Designing a minibinder against a bacterial short-chain dehydrogenase

The target is a bacterial short-chain dehydrogenase, possibly just one domain of the enzyme. Its site centres on a strand running through His85, Val86, Leu87, Cys88 and Asn89. One flank carries the helical residues Ile18, Met22, Thr25 and Phe26, and the other carries Val70, Leu73 and Ala74.

Target sequence: MKEFKGRVAVVTGAASGIGRGMAATFVAAGMKVVLSDIEAPALEETTGALRAAGADVHAVRTDVSKPDQVDDLAKQTLSKYGAVHVLCNNAGILVGGITGWKSSLADWQ

Starting binder, 79 residues: SIYRAALEQGRRNAGHLFTDDEFILRVVVRDPKDPSRVVIFVIGPDGKIRKVDVPESELGEALLRDPEDLPEATEADLN

A model of the two together, with the target as the first chain:
């Protein structure tokens, strides 16, 4: 993506490891970033650090295995920033050492 | 495959968040054979699935690459 400044990114699994790094990358590119993670203390720490550095960020505690929470993530993102231009899907189920996503996050049907 | 499952999850989550023709989905998967590497699938408005495979230390630079400069994923990449 050549045009980042002012655009909106959503990062799932954003409180940990590579998700935190991705959120920081998009912030550095001038994006507004919604950070989504199930781990509320780590999420608040990561979001707070970015905000203290001047980033325009918003945290949404989300269990991505629960469709109503993903809907709420979408509603909060649109309410706060009016759009979603990038979604980085990095849910913790793939980061947590499990070699593949299993039945707990089967399709949304 | 874990890559196809991750792509399906990403598309489902994108369906909740979609804001029309400027949307770019990135699906990030740690390489199961080499945890120091990550695979990023990039799907833009043209619907083509593109791929980049990098060391985790290079993830930031990879995220900022123009999707049109990334090679299209092959069927092997998705199995």
């Amino acid at each position: 993506m050549k045009e980042f400044k002012g655009r909106v990114a959503v990062v799932t699994g954003a409180a940990s490891g590579i998700g935190r790094g991705m959120a920081a990358t998009f912030v550095a590119a001038g994006m507004k970033v919604v950070l989504s993670d199930i781990e509320a203390p780590a999420l608040e720490e990561t979001t707070g650090a970015l905000r203290a550095a001047g980033a325009d960020v918003h945290a949404v505690r989300t269990d991505v295995s629960k469709p109503d929470q993903v809907d709420d993530l979408a509603k909060q993102t649109l309410s706060k920033y009016g759009a979603v231009h990038v979604l980085c899907n990095n849910a913790g189920i793939l980061v947590g050492g499990i070699t593949g996503w299993k039945s707990s996050l089967a399709d949304w049907q | 495959s874990i890559y196809r499952a991750a792509l399906e999850q990403g598309r489902r989550n994108a369906g909740h968040l979609f804001t029309d023709d400027e949307f770019i989905l990135r699906v990030v998967v740690r390489d199961p054979k080499d945890p120091s590497r990550v695979v990023i699938f990039v799907i833009g408005p043209d619907g083509k699935i593109r791929k980049v495979d990098v060391p985790e230390s290079e993830l930031g630079e990879a995220l900022l690459r123009d999707p049109e400069d990334l090679p299209e994923a092959t069927e092997a990449d998705l199995n």

The binder pairs its first strand with the target's strand through backbone hydrogen bonds and sets a helix against each flank. Every structure and outcome here is computed, so each verdict is a prediction rather than a laboratory measurement.

What happens with Q9M, in the binder's first helix? Predicted binding is unchanged. Gln9 only grazes the target's Val64, Asn89, Ala91 and Ile93, and methionine does much the same while also brushing Gly92. The binder's Val29 picks up the target's Ile93, to no evident benefit, and the starting design remains the best design so far.

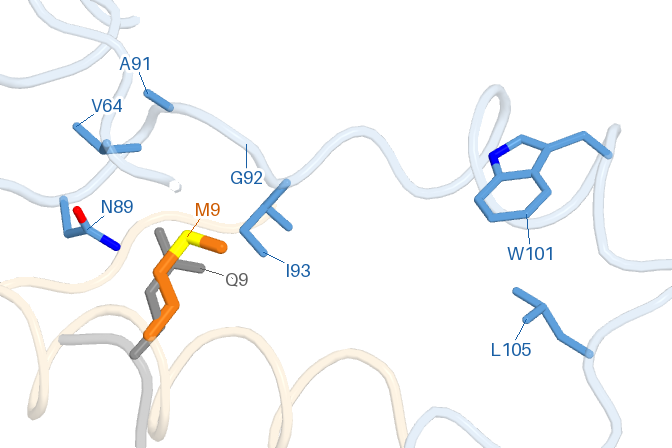
Q9M near the target's Val64, Asn89 and Ile93, with the old side chain gray, the new one orange and target residues blue. Each close-up shows one of several predicted models, with close polar atoms joined by dashes; some don't hold up in repeat predictions, and the text doesn't count them.

How does E22Q, in the loop before the binder's first strand, fare? Predicted affinity stays about level. Glu22 forms a salt bridge with the target's Arg7, whereas neutral glutamine only skims Met1 and His85. The binder shifts, and its Phe23 settles on the target's His85. The bridge may be worth little, or the rearrangement may offset its loss. Glutamate stays.

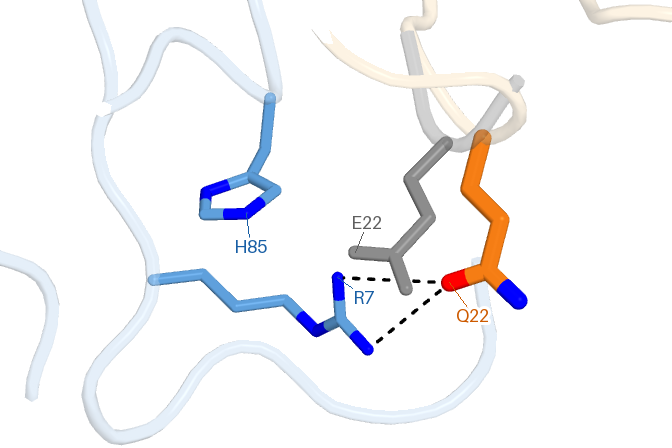
E22Q with the target's Arg7 and His85.

What about R65I, just after the binder's second helix? Predicted binding is greatly reduced, and the variant has no reliable placement on the target. Arg65 makes only glancing contact with the target's Met1, so the contacts do not explain this. Perhaps the loop needs a polar side chain for its own structure. The swap is dropped.

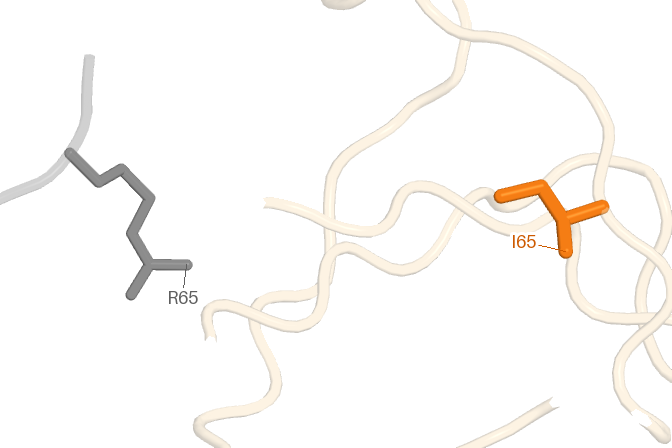
R65I laid onto the earlier design's pose, with no target residue close enough to draw.

How does the binder's first strand respond to V29P? The modelled interface is about as good as before. Val29 has no consistent contact, and proline just reaches the target's Ile93. The binder moves, its Val28 loses a backbone hydrogen bond to the target's Asn89, and its Leu64 gains packing on the target's Phe26 and Ala29. These changes may cancel, and valine is retained.

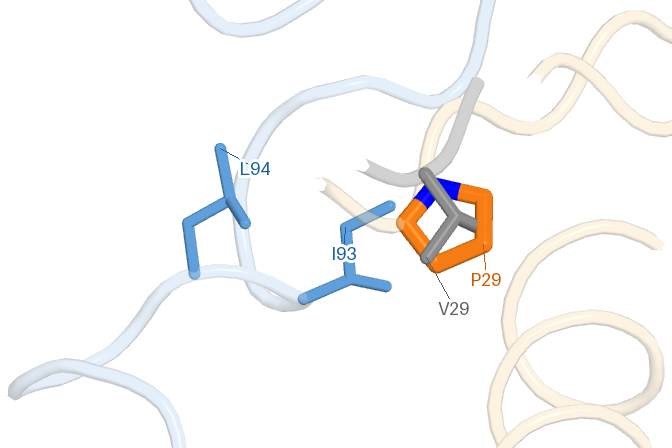
V29P beside the target's Ile93 and Leu94.

What does L17K do in the loop after the binder's first helix? Predicted binding holds roughly steady. Leu17 rests on the target's Leu73, Ala74 and Leu87, while lysine only brushes Ala74 and Leu78. A charge is an awkward match for this greasy patch, but the binder repositions, bringing its Phe18 onto the target's Leu73 and its Leu7 and Arg11 onto Trp108. That may compensate. Lysine is not adopted.

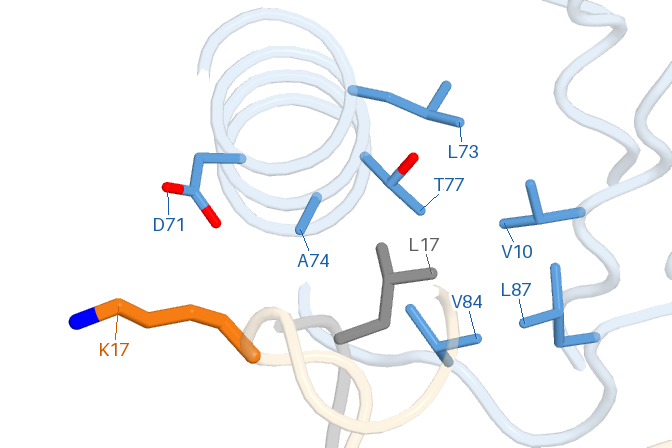
L17K among the target's Leu73, Ala74, Val84 and Leu87.

And T19F, further along that loop? There is no real change in predicted affinity. Thr19 lightly touches the target's Leu78, and phenylalanine finds no lasting partner. The binder's Phe23 gains contact with the target's Val86, but the new ring itself apparently has nothing to bury against. The starting design is still the best design so far.

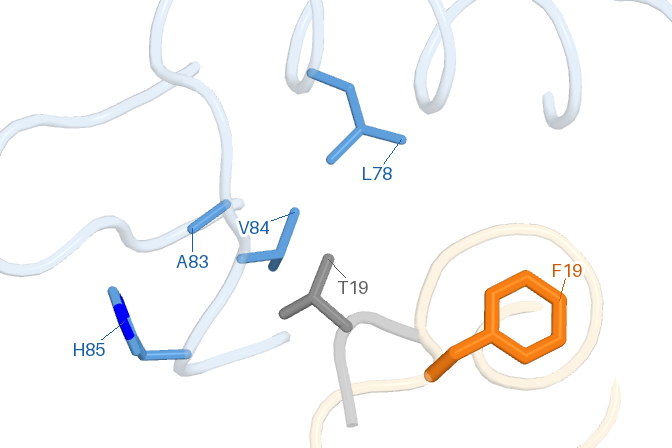
T19F near the target's Leu78, Val84 and His85.

What comes of R26F, in the middle of the binder's first strand? The modelled interface improves. Arg26 makes backbone hydrogen bonds with the target's Leu87 and Asn89 and leans on Cys88. Phenylalanine keeps all of that and also packs against Val86 and the target's own Phe26. The likely reason is that an aromatic ring fills this nonpolar space better than a flexible, charged chain. Elsewhere, the binder's Asp20 gains a hydrogen bond to the target's His85. This becomes the best design so far.

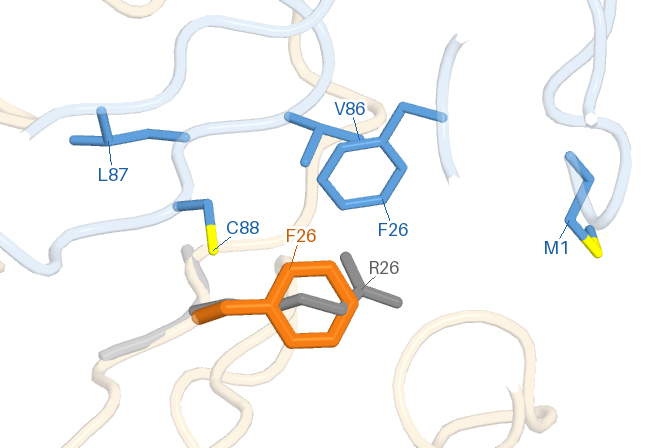
R26F with the target's Phe26, Val86, Leu87 and Cys88.

With that ring in place, what does R11L do in the binder's first helix? Predicted binding is essentially unchanged. Arg11 has no regular partner, while leucine lies against the target's Leu105 and Trp108. The binder also shifts, and its Asp20 lets go of the target's His85. New hydrophobic contact need not bring a net gain, and the swap is set aside.

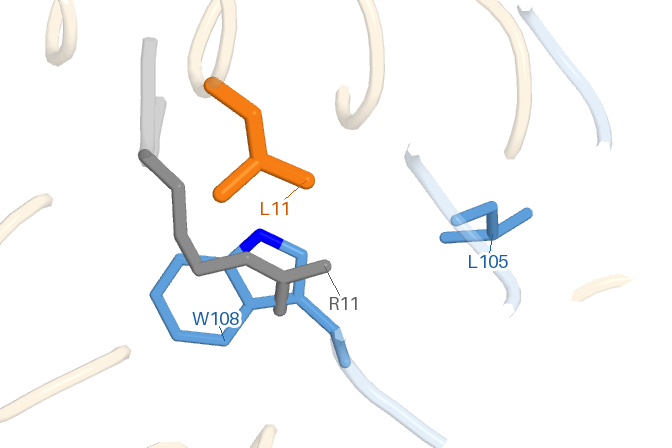
L11, from the swap R11L, beside the target's Leu105 and Trp108.

How does L25V, in the binder's paired strand, compare? Predicted affinity is much the same. Leucine and the shorter valine both sit on the target's Leu87, which suggests that either supplies enough nonpolar surface. The binder shifts toward the target's Trp108 and loses contacts at Leu78 and His85. Leucine stays.

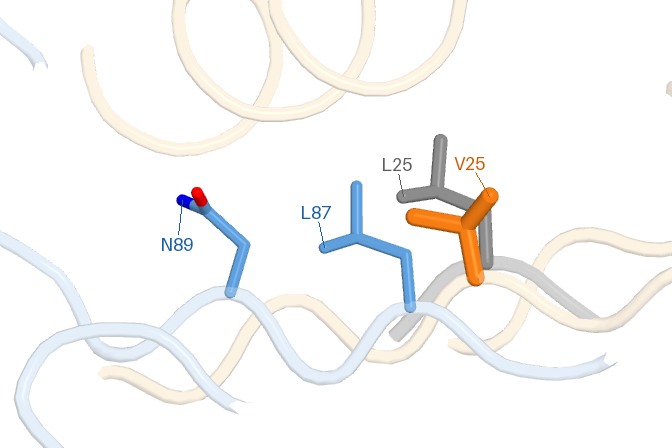
L25V with the target's Leu87 and Asn89.

What follows from G10T, in the binder's first helix? The modelled interface neither improves nor deteriorates. Gly10 scarcely meets the target's Leu87 and Asn89, whereas threonine packs on Asn89 and hydrogen-bonds to it. As the binder adjusts, its Gln9 and Asn13 lose their own bonds to that residue. This looks like an exchange of partners, and glycine is kept.

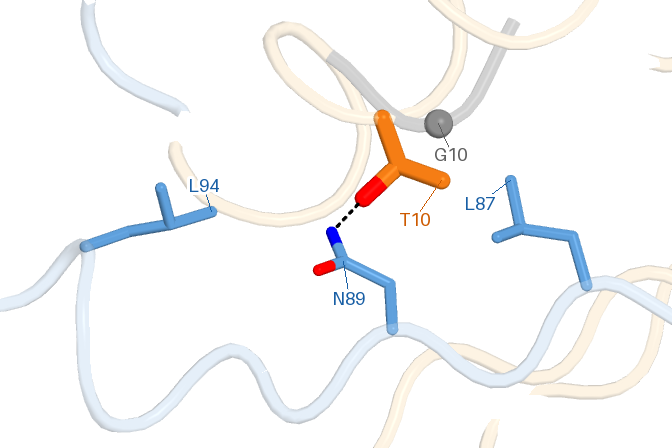
G10T near the target's Leu87, Asn89 and Leu94.

What is the effect of I24V, at the start of the binder's first strand? Predicted binding stays where it was. The side chain trades the target's Phe4 for Met1, and the backbone hydrogen bonds to His85 and Leu87 persist. The backbone probably does most of the work here. The R26F design remains the best design so far.

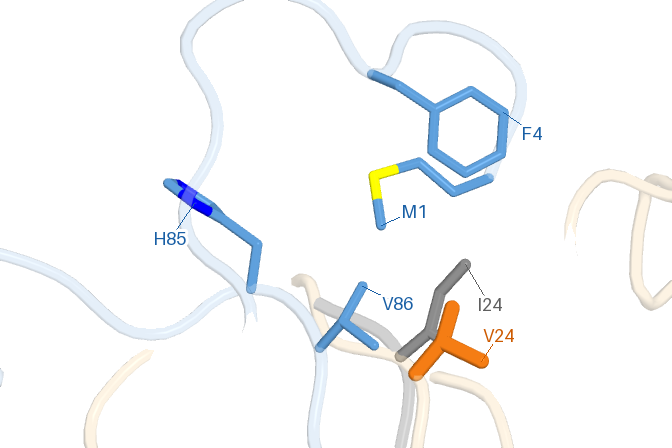
I24V with the target's Met1, Phe4, His85 and Val86.

Back in the binder's loop, what does L17F do? Predicted affinity is higher. In the best design so far, Leu17 touches the target's Leu73, Ala74, Val84 and Leu87. Phenylalanine holds these and extends to Val10 and Val70, although the binder's Thr19 and Asp20 lose their contacts. Given the neutral result with lysine, leucine seems dispensable, while a larger ring appears to make fuller use of the hollow between helix and strand. L17F joins R26F in the best design so far.

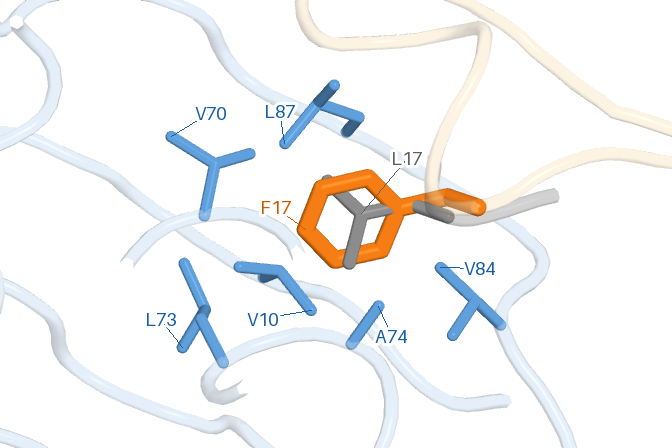
L17F among the target's Val10, Val70, Leu73, Ala74, Val84 and Leu87.

How does L63Y, in the binder's second helix, turn out? Predicted binding is weaker. Leucine and tyrosine both contact the target's Met22 and Phe26, but the binder's Leu59 now loses Met22, while its Val28 gains the target's Ile18. The bulkier ring with its polar hydroxyl may disturb a fit that already suits leucine. The swap is rejected.

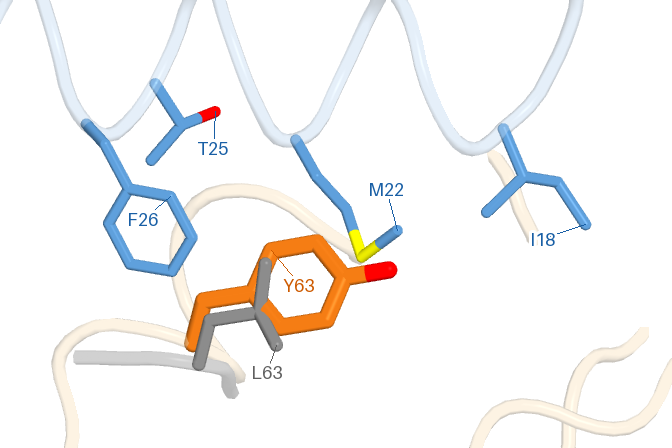
L63Y with the target's Ile18, Met22, Thr25 and Phe26.

What does V29A do in the binder's first strand? Predicted binding is unchanged. Alanine packs on the target's Ile93, which valine does not steadily reach, and the binder's His16 slips off the target's Pro67. With proline also neutral, this position appears to matter little to the interface. Valine remains.

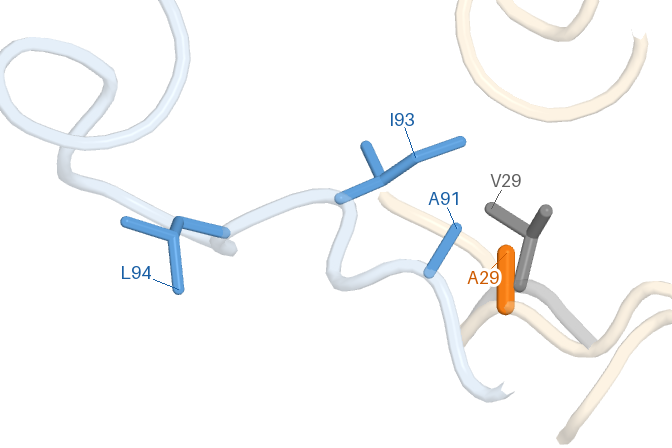
V29A near the target's Ala91, Ile93 and Leu94.

What about a negative charge in the binder's first helix, through Q9E? Predicted affinity hardly moves. Like glutamine, glutamate only skirts the target's Val64, Asn89 and Ile93, none of which offers an opposite charge. Together with the methionine result, this suggests a tolerant position at the rim. The swap is not carried forward.

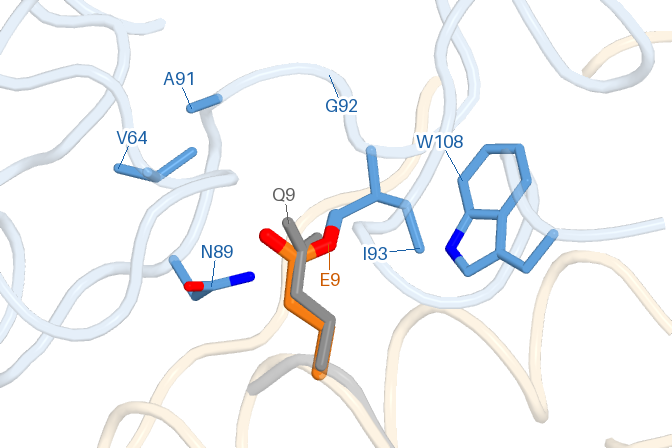
Q9E near the target's Val64, Asn89 and Ile93.

And N13I, one turn along the same helix? Predicted binding is stronger. Asn13 packs on the target's Val70 and hydrogen-bonds to Asn89. Isoleucine gives up that bond but nestles against Val64, Val70 and Leu87, and such nonpolar neighbours plausibly favor a branched hydrocarbon over an amide. The binder's Arg12 also gains a hydrogen bond to the backbone of the target's Val64, while its Phe17 loses touch with Val70. The swap is kept.

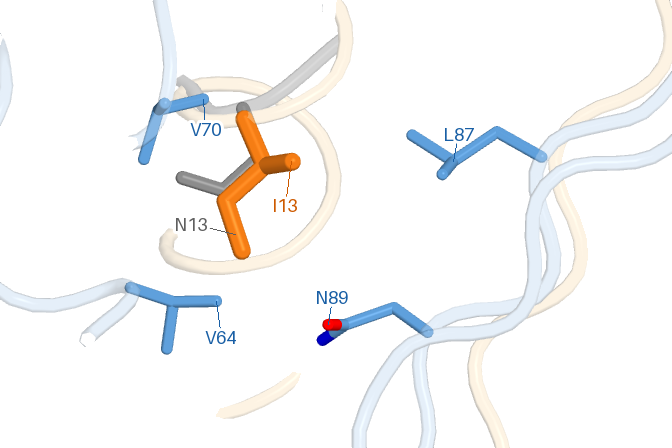
N13I with the target's Val64, Val70, Leu87 and Asn89.

The best design overall carries R26F, L17F and N13I. Its predicted binding is far stronger than that of the starting design, and its interface is modelled with confidence.

Final sequence: SIYRAALEQGRRIAGHFFTDDEFILFVVVRDPKDPSRVVIFVIGPDGKIRKVDVPESELGEALLRDPEDLPEATEADLN

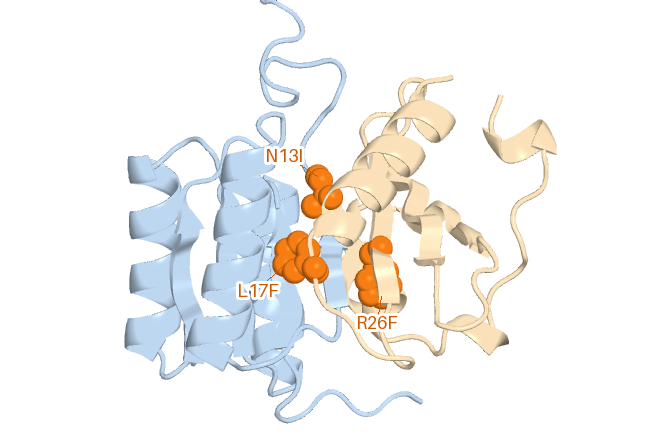
The whole final complex, with the target pale blue, the binder pale orange and the side chains that differ from the start as orange spheres.

So what does this target want from a binder? The predictions favor a strand whose backbone, at binder positions 24, 26 and 28, pairs with the target's His85, Leu87 and Asn89, with hydrophobic packing on both sides. On one side, they favor phenylalanine at binder position 26 against the target's Phe26, Val86 and Cys88, alongside the binder's Leu59 and Leu63 on the target's Met22. On the other, they favor phenylalanine at binder position 17 against the target's Val10, Leu73, Ala74, Val84 and Leu87, and isoleucine at 13 against Val64, Val70 and Leu87.

The swaps tried at binder positions 9, 10, 11, 19, 22 and 29 bring no predicted gain, nor does shortening the side chain at 24 or 25. The predictions argue against tyrosine at binder position 63, and strongly against isoleucine in place of the binder's Arg65, even though that arginine lies at the very edge of the interface.